User: A phenylalanine on a helix stands out among the charged residues of this site, on the KH-like domain of the GTPase Der from Polaromonas sp. How does this antibody Fv meet it?

Target: RKMSTPVLTRLLLEAVQFQQPQRSGMFRPKMRYAHQGGMNPPIIIIHGNSLEHVTEAYKRYLEGRFRKEFDLVGTPMRIQMKSSH

Starting Fv: VH: EVQLVQSGAEVKKPGASVKVSCKASGYTLTDYIIHWVRQAPGQGLEWIGGIDPAFGGTKYRQKFQGRVTMTADTSTSTVYMELSSLRSEDTAVYYCARRPLLGISGAGNFALDVWGQGTLVTVSS VL: DVQVTQSPSSLSASVGDRVTITCRSSQSLSDSDENNALSWYLHKPGKAPQLLIYEASKRASGVPDRFSGSGSGTDFTLTISSLQPEDFATYYCMQSYVLPYTFGQGTKVEIK

Backbone model:
Amino acid sequence: RKMSTPVLTRLLLEAVQFQQPQRSGMFRPKMRYAHQGGMNPPIIIIHGNSLEHVTEAYKRYLEGRFRKEFDLVGTPMRIQMKSSH
Amino acid sequence: EVQLVQSGAEVKKPGASVKVSCKASGYTLTDYIIHWVRQAPGQGLEWIGGIDPAFGGTKYRQKFQGRVTMTADTSTSTVYMELSSLRSEDTAVYYCARRPLLGISGAGNFALDVWGQGTLVTVSS
Amino acid sequence: DVQVTQSPSSLSASVGDRVTITCRSSQSLSDSDENNALSWYLHKPGKAPQLLIYEASKRASGVPDRFSGSGSGTDFTLTISSLQPEDFATYYCMQSYVLPYTFGQGTKVEIK
């Protein structure tokens, strides 16, 4: 299934507005945009700052949101974080 | 049949609080964001905020921040909106509404497809 | 916040008339894939708002084909090709590109 960057990004930013990622000391993870990195299985790549500090629990939250929004329940899907310096 | 059914009309005095319920049926509440919108007499529609019932996360319009609380009870498939420190200008019909799944409705569809019937809240001295 | 402005604020029309309502956004509601985060609603007193058009031009399920939407970017139009008695109502556009969602001020369509 193809998932466009603009739609993924709007969904990501909505999800973050409803539930913010936790701070890690001085670092607050900031998510800027998302795009699809693969199809079999679907891979969603999230770009931002300090993303190495995002908890596994928060990743599961985002996976749940994306899986439900795109009707991927029961389908393997992966989220990858790409942090910039 | 997908429905959002809201609690009945309320009359309140200034300074009181009101809690409006919105019960979902015909779909799984935790799959969708519920948004709240109101209309004061003679006025247009105004977005108040929204809640993610699966996780309890909320986003409120700035003017309501500090006075509004949205909660969800997944065991009864119901969301609630509570507005405190009521003023006469809070007199309005309050609606809950649901956004369709993007995978079914198509990319870019962040519209509000199912609305509750509305709850009249009257704030009078 | 994104502002959305409708024109006209009200209009009078007869059954059978063609009616056009415009909606202008303070910023583009189009993404790079040309999706438009603009929807139109019909609202009658005592009833819930009803979704008519989403993504600027797509009719919601059960909406008669006399309702059509067009536009992109910042300028959008709702057209009712032949006004029917049940169409006398207030119409709202809503942007959903970014939170908070914002509505136009409404266009009241009245019987002449």

Reply: Both antibody chains lie against that residue, target Phe18, while salt bridges reach target Arg10, Glu14, Arg65, Lys68 and Glu69. Every structure and outcome here is a computed prediction, with nothing measured in a lab. Numbering is sequential along each chain, and antibody residues are marked heavy or light.

User: What do heavy D31Q and H35V do together?

Reply: Heavy Asp31 forms a salt bridge with target Lys68, and heavy His35 grazes target Phe18. The mutant scores level with the parent sequence, which stays. The glutamine only brushes target Lys68 and the valine has no steady contact, but heavy Asp52 picks up the lysine, perhaps compensating.

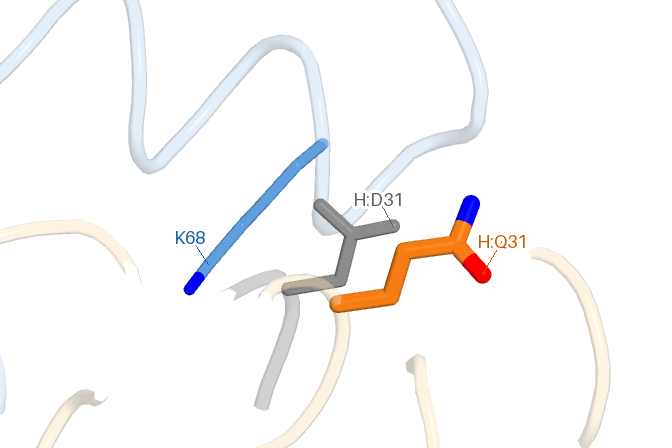
Heavy D31Q beside target Lys68, with the old side chain gray, the new one orange and target residues blue. These views use one predicted model apiece and draw its polar contacts as dashes; some don't hold up in repeat predictions, and the text doesn't count them.

User: And light D31Y?

Reply: Light Asp31 rests on target Pro6 and pairs with target Arg10. Predicted affinity holds steady. Tyrosine covers target Pro6, Val7 and Arg10, apparently trading charge pairing for comparable packing.

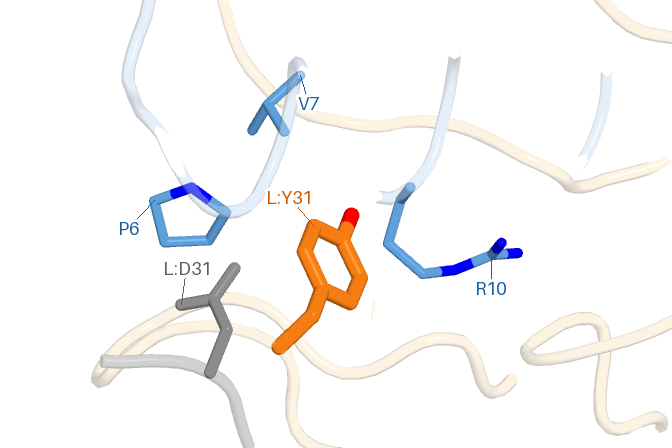
Light D31Y with target Pro6, Val7 and Arg10.

User: What about light A37Q?

Reply: The alanine hardly reaches target Arg10. The predicted effect is neutral. Glutamine leans on that arginine, but heavy Phe110 loses its packing there, which may cancel any gain.

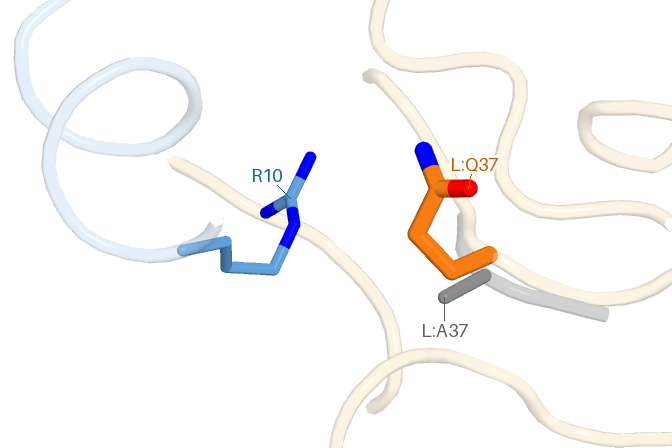
Light A37Q with target Arg10.

User: Heavy I33H with light D33Q?

Reply: Heavy Ile33 sits against target Phe18 and Arg65; light Asp33 hydrogen-bonds to target Ser4 and touches Pro6. This mutant scores about the same. Histidine hydrogen-bonds to target Arg65 while glutamine makes no lasting contact, possibly an even exchange.

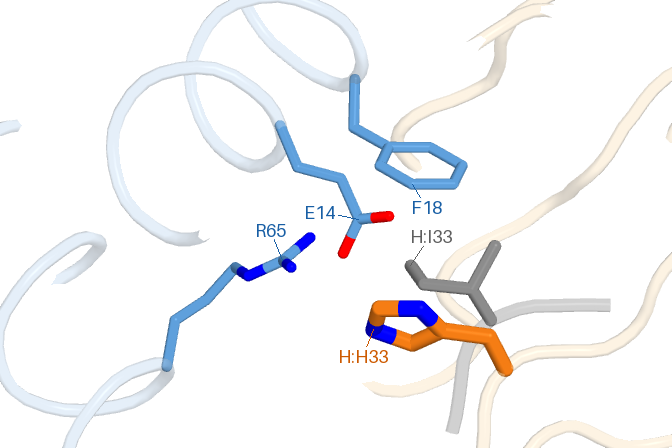
Heavy I33H with target Glu14, Phe18 and Arg65.

User: How about heavy I104V with light E34G?

Reply: Neither old residue steadily touches the target. Predicted affinity increases, and this becomes the parent sequence. Valine grazes target Phe70, glycine makes no steady contact, and heavy Leu101 settles against target Glu69. With other contacts lost, this does not clearly explain the gain.

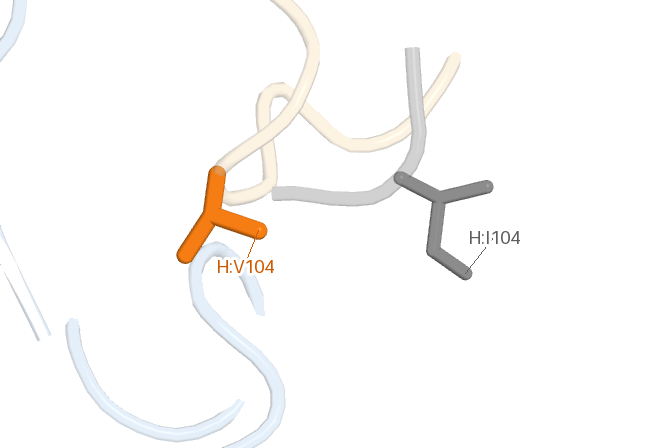
Heavy I104V, with the old binder overlaid on the new pose and no target residue near enough to draw.

User: Heavy G57L and T58V?

Reply: The glycine skims target Phe18, and the threonine hydrogen-bonds to it, backbone to backbone. The predicted effect is negative. Leucine reaches target Phe18, Gln19 and Tyr61, but the backbone bond disappears, as does heavy Asp31's salt bridge. The added packing probably fails to repay those losses.

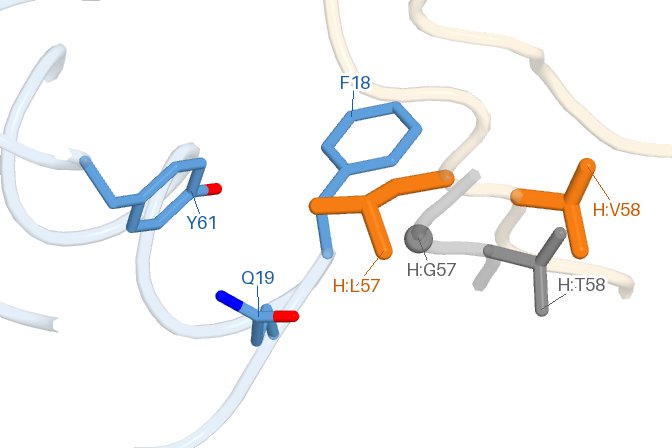
Heavy G57L and T58V with target Phe18, Gln19 and Tyr61.

User: What does light Y97W do?

Reply: In the current parent sequence, the tyrosine only brushes target Arg10. The mutant scores about level. Tryptophan's larger ring lies against the arginine, seemingly too little to matter here.

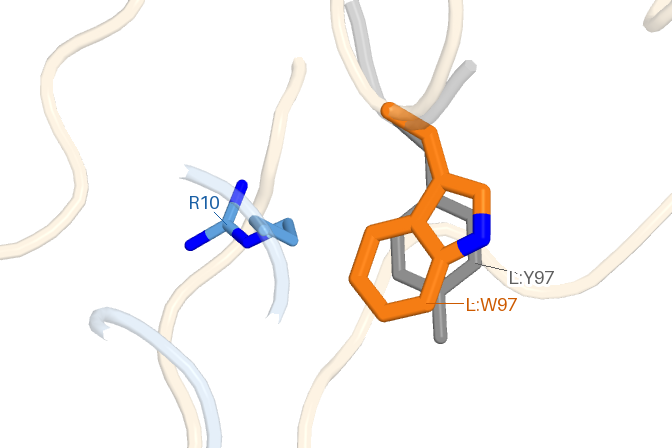
Light Y97W with target Arg10.

User: And light Y97W together with heavy A107D?

Reply: Heavy Ala107 grazes target Val7, as the tyrosine does target Arg10. Predicted affinity is essentially unchanged. Tryptophan again meets the arginine, the new aspartate finds no steady partner, and light Asp31 loses its salt bridge.

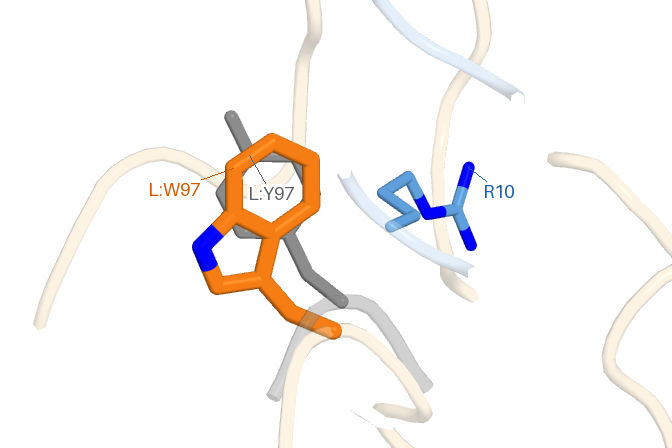
Light Y97W in the double mutant, with target Arg10.

User: Heavy K59I?

Reply: The lysine lies against target Phe18. The predicted effect is neutral. Isoleucine keeps that contact and adds target Gln17, suggesting that this position supplies hydrocarbon surface and needs no charge.

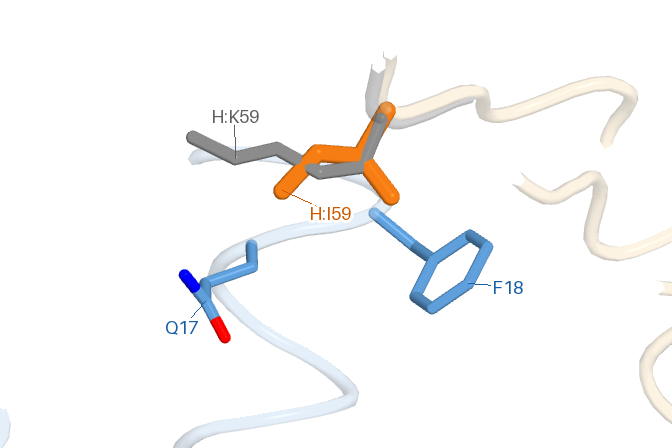
Heavy K59I with target Gln17 and Phe18.

User: What happens with heavy F110D and light A37E?

Reply: Heavy Phe110 presses against target Arg10, which light Ala37 scarcely reaches. The mutant scores far below the parent sequence. No reliable pose emerges, so its contacts are unknown. Losing the ring, or crowding acids near light Asp31, could be responsible.

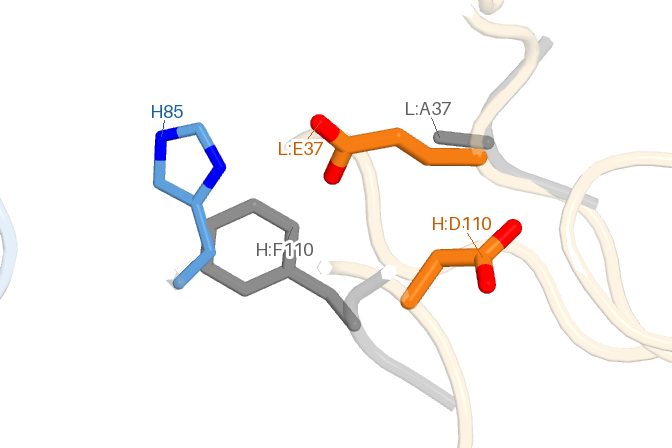
Heavy F110D and light A37E, with the old binder overlaid on the new pose and target His85 drawn.

User: And heavy I33Y?

Reply: The isoleucine currently contacts target Phe18. Predicted affinity increases slightly, and the mutation is kept. Tyrosine spans target Glu14, Phe18 and Arg65 and hydrogen-bonds to the arginine. Histidine makes such a bond in its double mutant without a gain, so combining it with broad packing may be what helps.

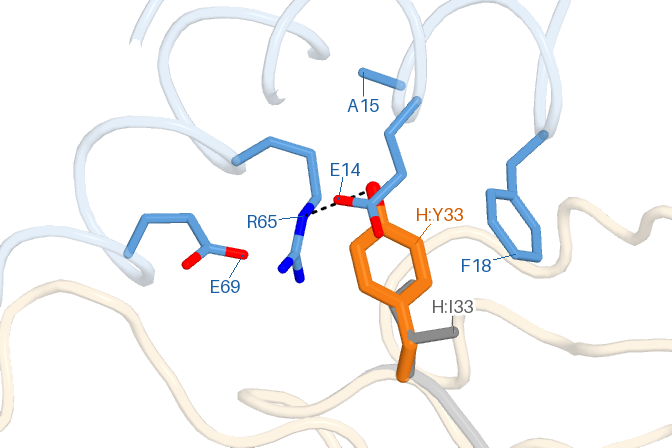
Heavy I33Y with target Glu14, Ala15, Phe18, Arg65 and Glu69.

User: Heavy Y33I with light A37V?

Reply: The tyrosine holds the contacts just described, and the alanine skims target Arg10. This scores slightly below the parent sequence. Valine packs against that arginine, but isoleucine gives up target Glu14 and the hydrogen bond to Arg65, the likelier cause of the drop.

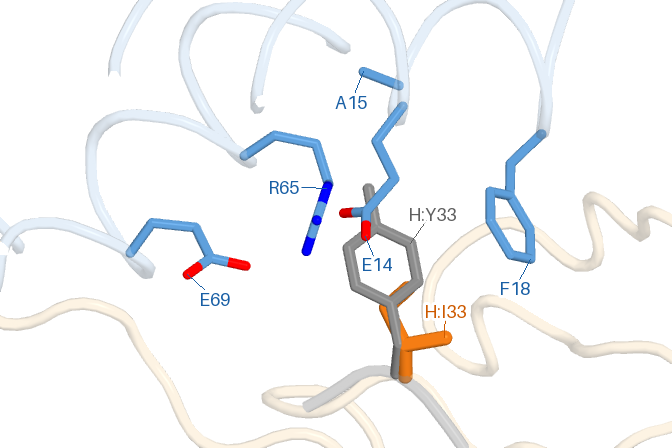
Heavy Y33I with target Glu14, Ala15, Phe18, Arg65 and Glu69.

User: What about heavy L102A with light Y97W?

Reply: Heavy Leu102 touches target Leu11, and its backbone hydrogen-bonds to target Glu69; the tyrosine grazes target Arg10. The predicted effect is positive, and both mutations join the parent sequence. Alanine keeps the backbone bond, tryptophan lies on the arginine, and heavy Val104 gains a backbone bond to target Glu69 and packing against Asp71. A smaller side chain may let the loop settle closer. Light Y97W alone is neutral in an earlier parent sequence, but heavy L102A is untested alone, so the gain may need both.

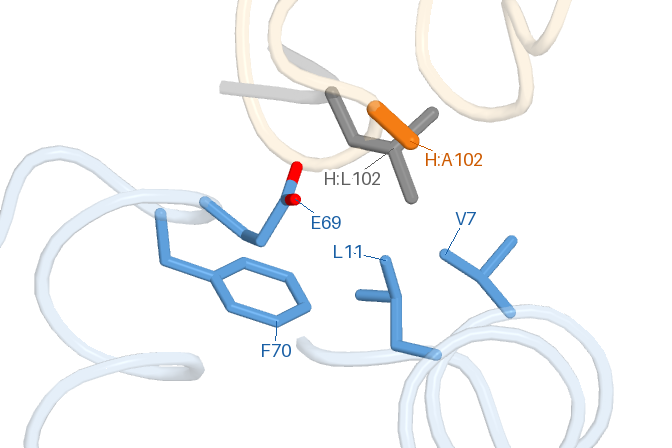
Heavy L102A with target Val7, Leu11, Glu69 and Phe70.

User: Heavy G108W?

Reply: The glycine lightly touches target Val7 and Arg10. Predicted affinity hardly moves. Tryptophan packs against both, perhaps offset by the loss of heavy Asp31's salt bridge and heavy Tyr33's hydrogen bond.

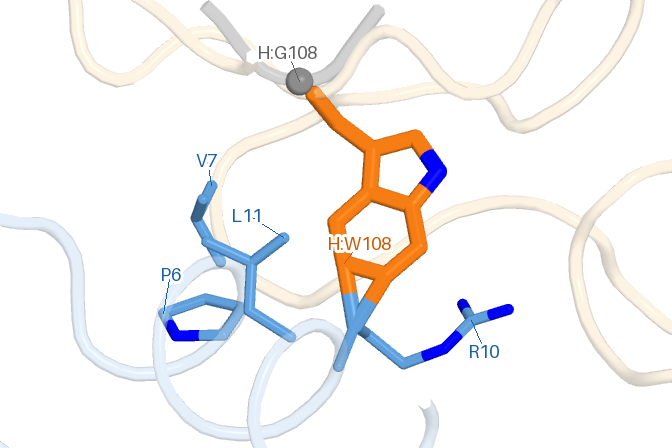
Heavy G108W with target Pro6, Val7, Arg10 and Leu11.

User: How do heavy L101D and F110Q fare?

Reply: The leucine rests on target Glu69, the phenylalanine on target Arg10 and Leu11. Predicted affinity decreases. Aspartate stays against the glutamate and glutamine hydrogen-bonds to target Arg10 and Glu14, but heavy Gly103 and Val104 lose their backbone bonds to target Glu69. Repulsion between acids or the missing ring may shift the loop.

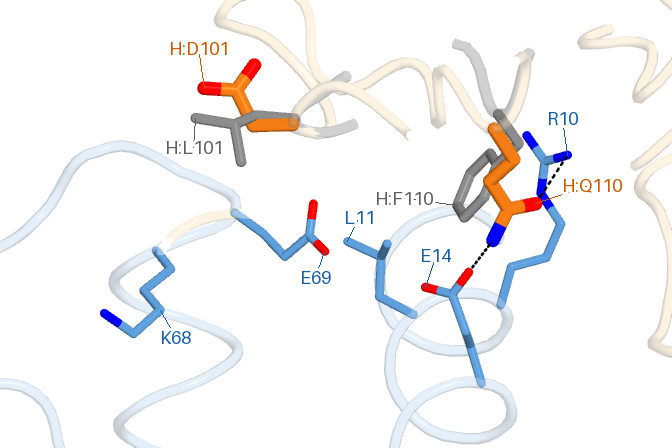
Heavy F110Q and L101D with target Arg10, Leu11, Glu14, Lys68 and Glu69.

User: Heavy R99E with light S32L?

Reply: Heavy Arg99 bridges target Glu14 and Glu69, despite lying near target Arg65; light Ser32 brushes target Pro6. The predicted effect is strongly negative. Both salt bridges vanish, and the new glutamate faces the like charge of target Glu14. Leucine still only brushes the proline, so the charge reversal is the probable cause, though it is not isolated.

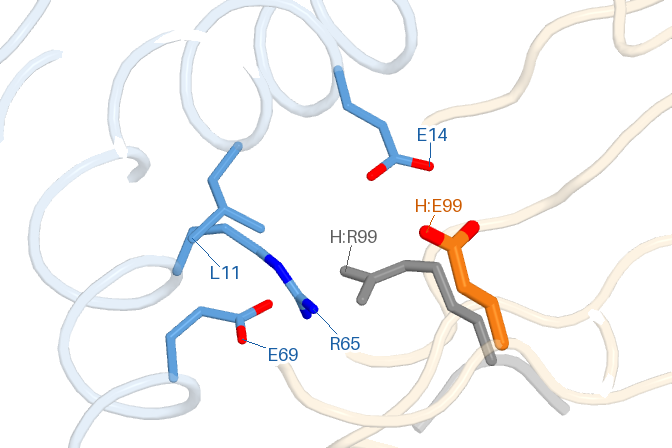
Heavy R99E with target Leu11, Glu14, Arg65 and Glu69.

User: And heavy I51L?

Reply: The isoleucine makes marginal contact with target Phe18. The mutant scores alongside the parent sequence, which stays. Leucine is equally peripheral, which probably explains the tolerance.

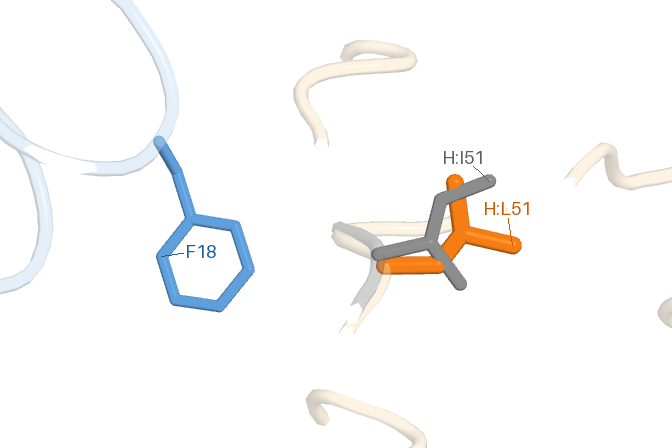
Heavy I51L with target Phe18.

User: Which design is best overall?

Reply: The one carrying heavy I33Y, L102A and I104V with light E34G and Y97W. It scores far above the start, with a confidently predicted interface.

Final Fv: VH: EVQLVQSGAEVKKPGASVKVSCKASGYTLTDYYIHWVRQAPGQGLEWIGGIDPAFGGTKYRQKFQGRVTMTADTSTSTVYMELSSLRSEDTAVYYCARRPLAGVSGAGNFALDVWGQGTLVTVSS VL: DVQVTQSPSSLSASVGDRVTITCRSSQSLSDSDGNNALSWYLHKPGKAPQLLIYEASKRASGVPDRFSGSGSGTDFTLTISSLQPEDFATYYCMQSWVLPYTFGQGTKVEIK

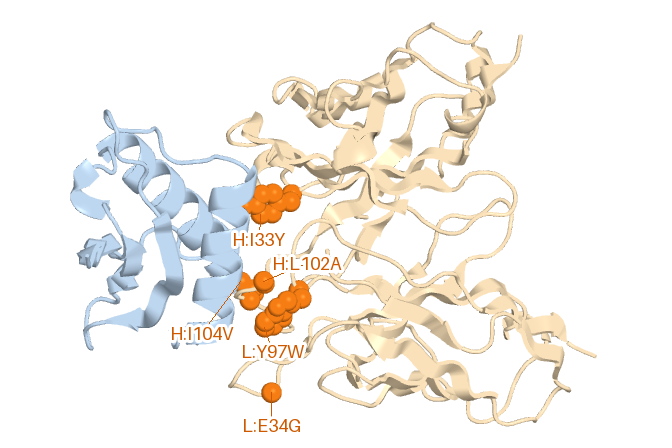
The final complex, with the target pale blue, the binder pale orange and side chains that differ from the start as orange spheres.

User: So what does this target want from a binder?

Reply: The predictions favor a positive charge at heavy 99, between target Glu14 and Glu69, and an aromatic ring at heavy 110, against target Arg10 and Leu11, though both lessons come from double mutants. At heavy 33 they slightly prefer tyrosine, which packs against target Phe18 while hydrogen-bonding to Arg65.

They also favor backbone hydrogen bonds: heavy Thr58 to target Phe18, and the compact run of heavy Ala102, Gly103 and Val104 to target Glu69. Light Trp97 accompanies that run, resting on target Arg10. Heavy Asp31, heavy Asp52 and light Asp31 pair with basic target residues, although either Asp31 appears replaceable, as does heavy Lys59.

The changes to avoid are those in mutants with clearly lower predicted affinity: acids at heavy 99 or 101, polar replacements for heavy Phe110, and hydrophobic substitutions at heavy 57 and 58 together. Extra packing alone tends to leave predicted affinity unchanged.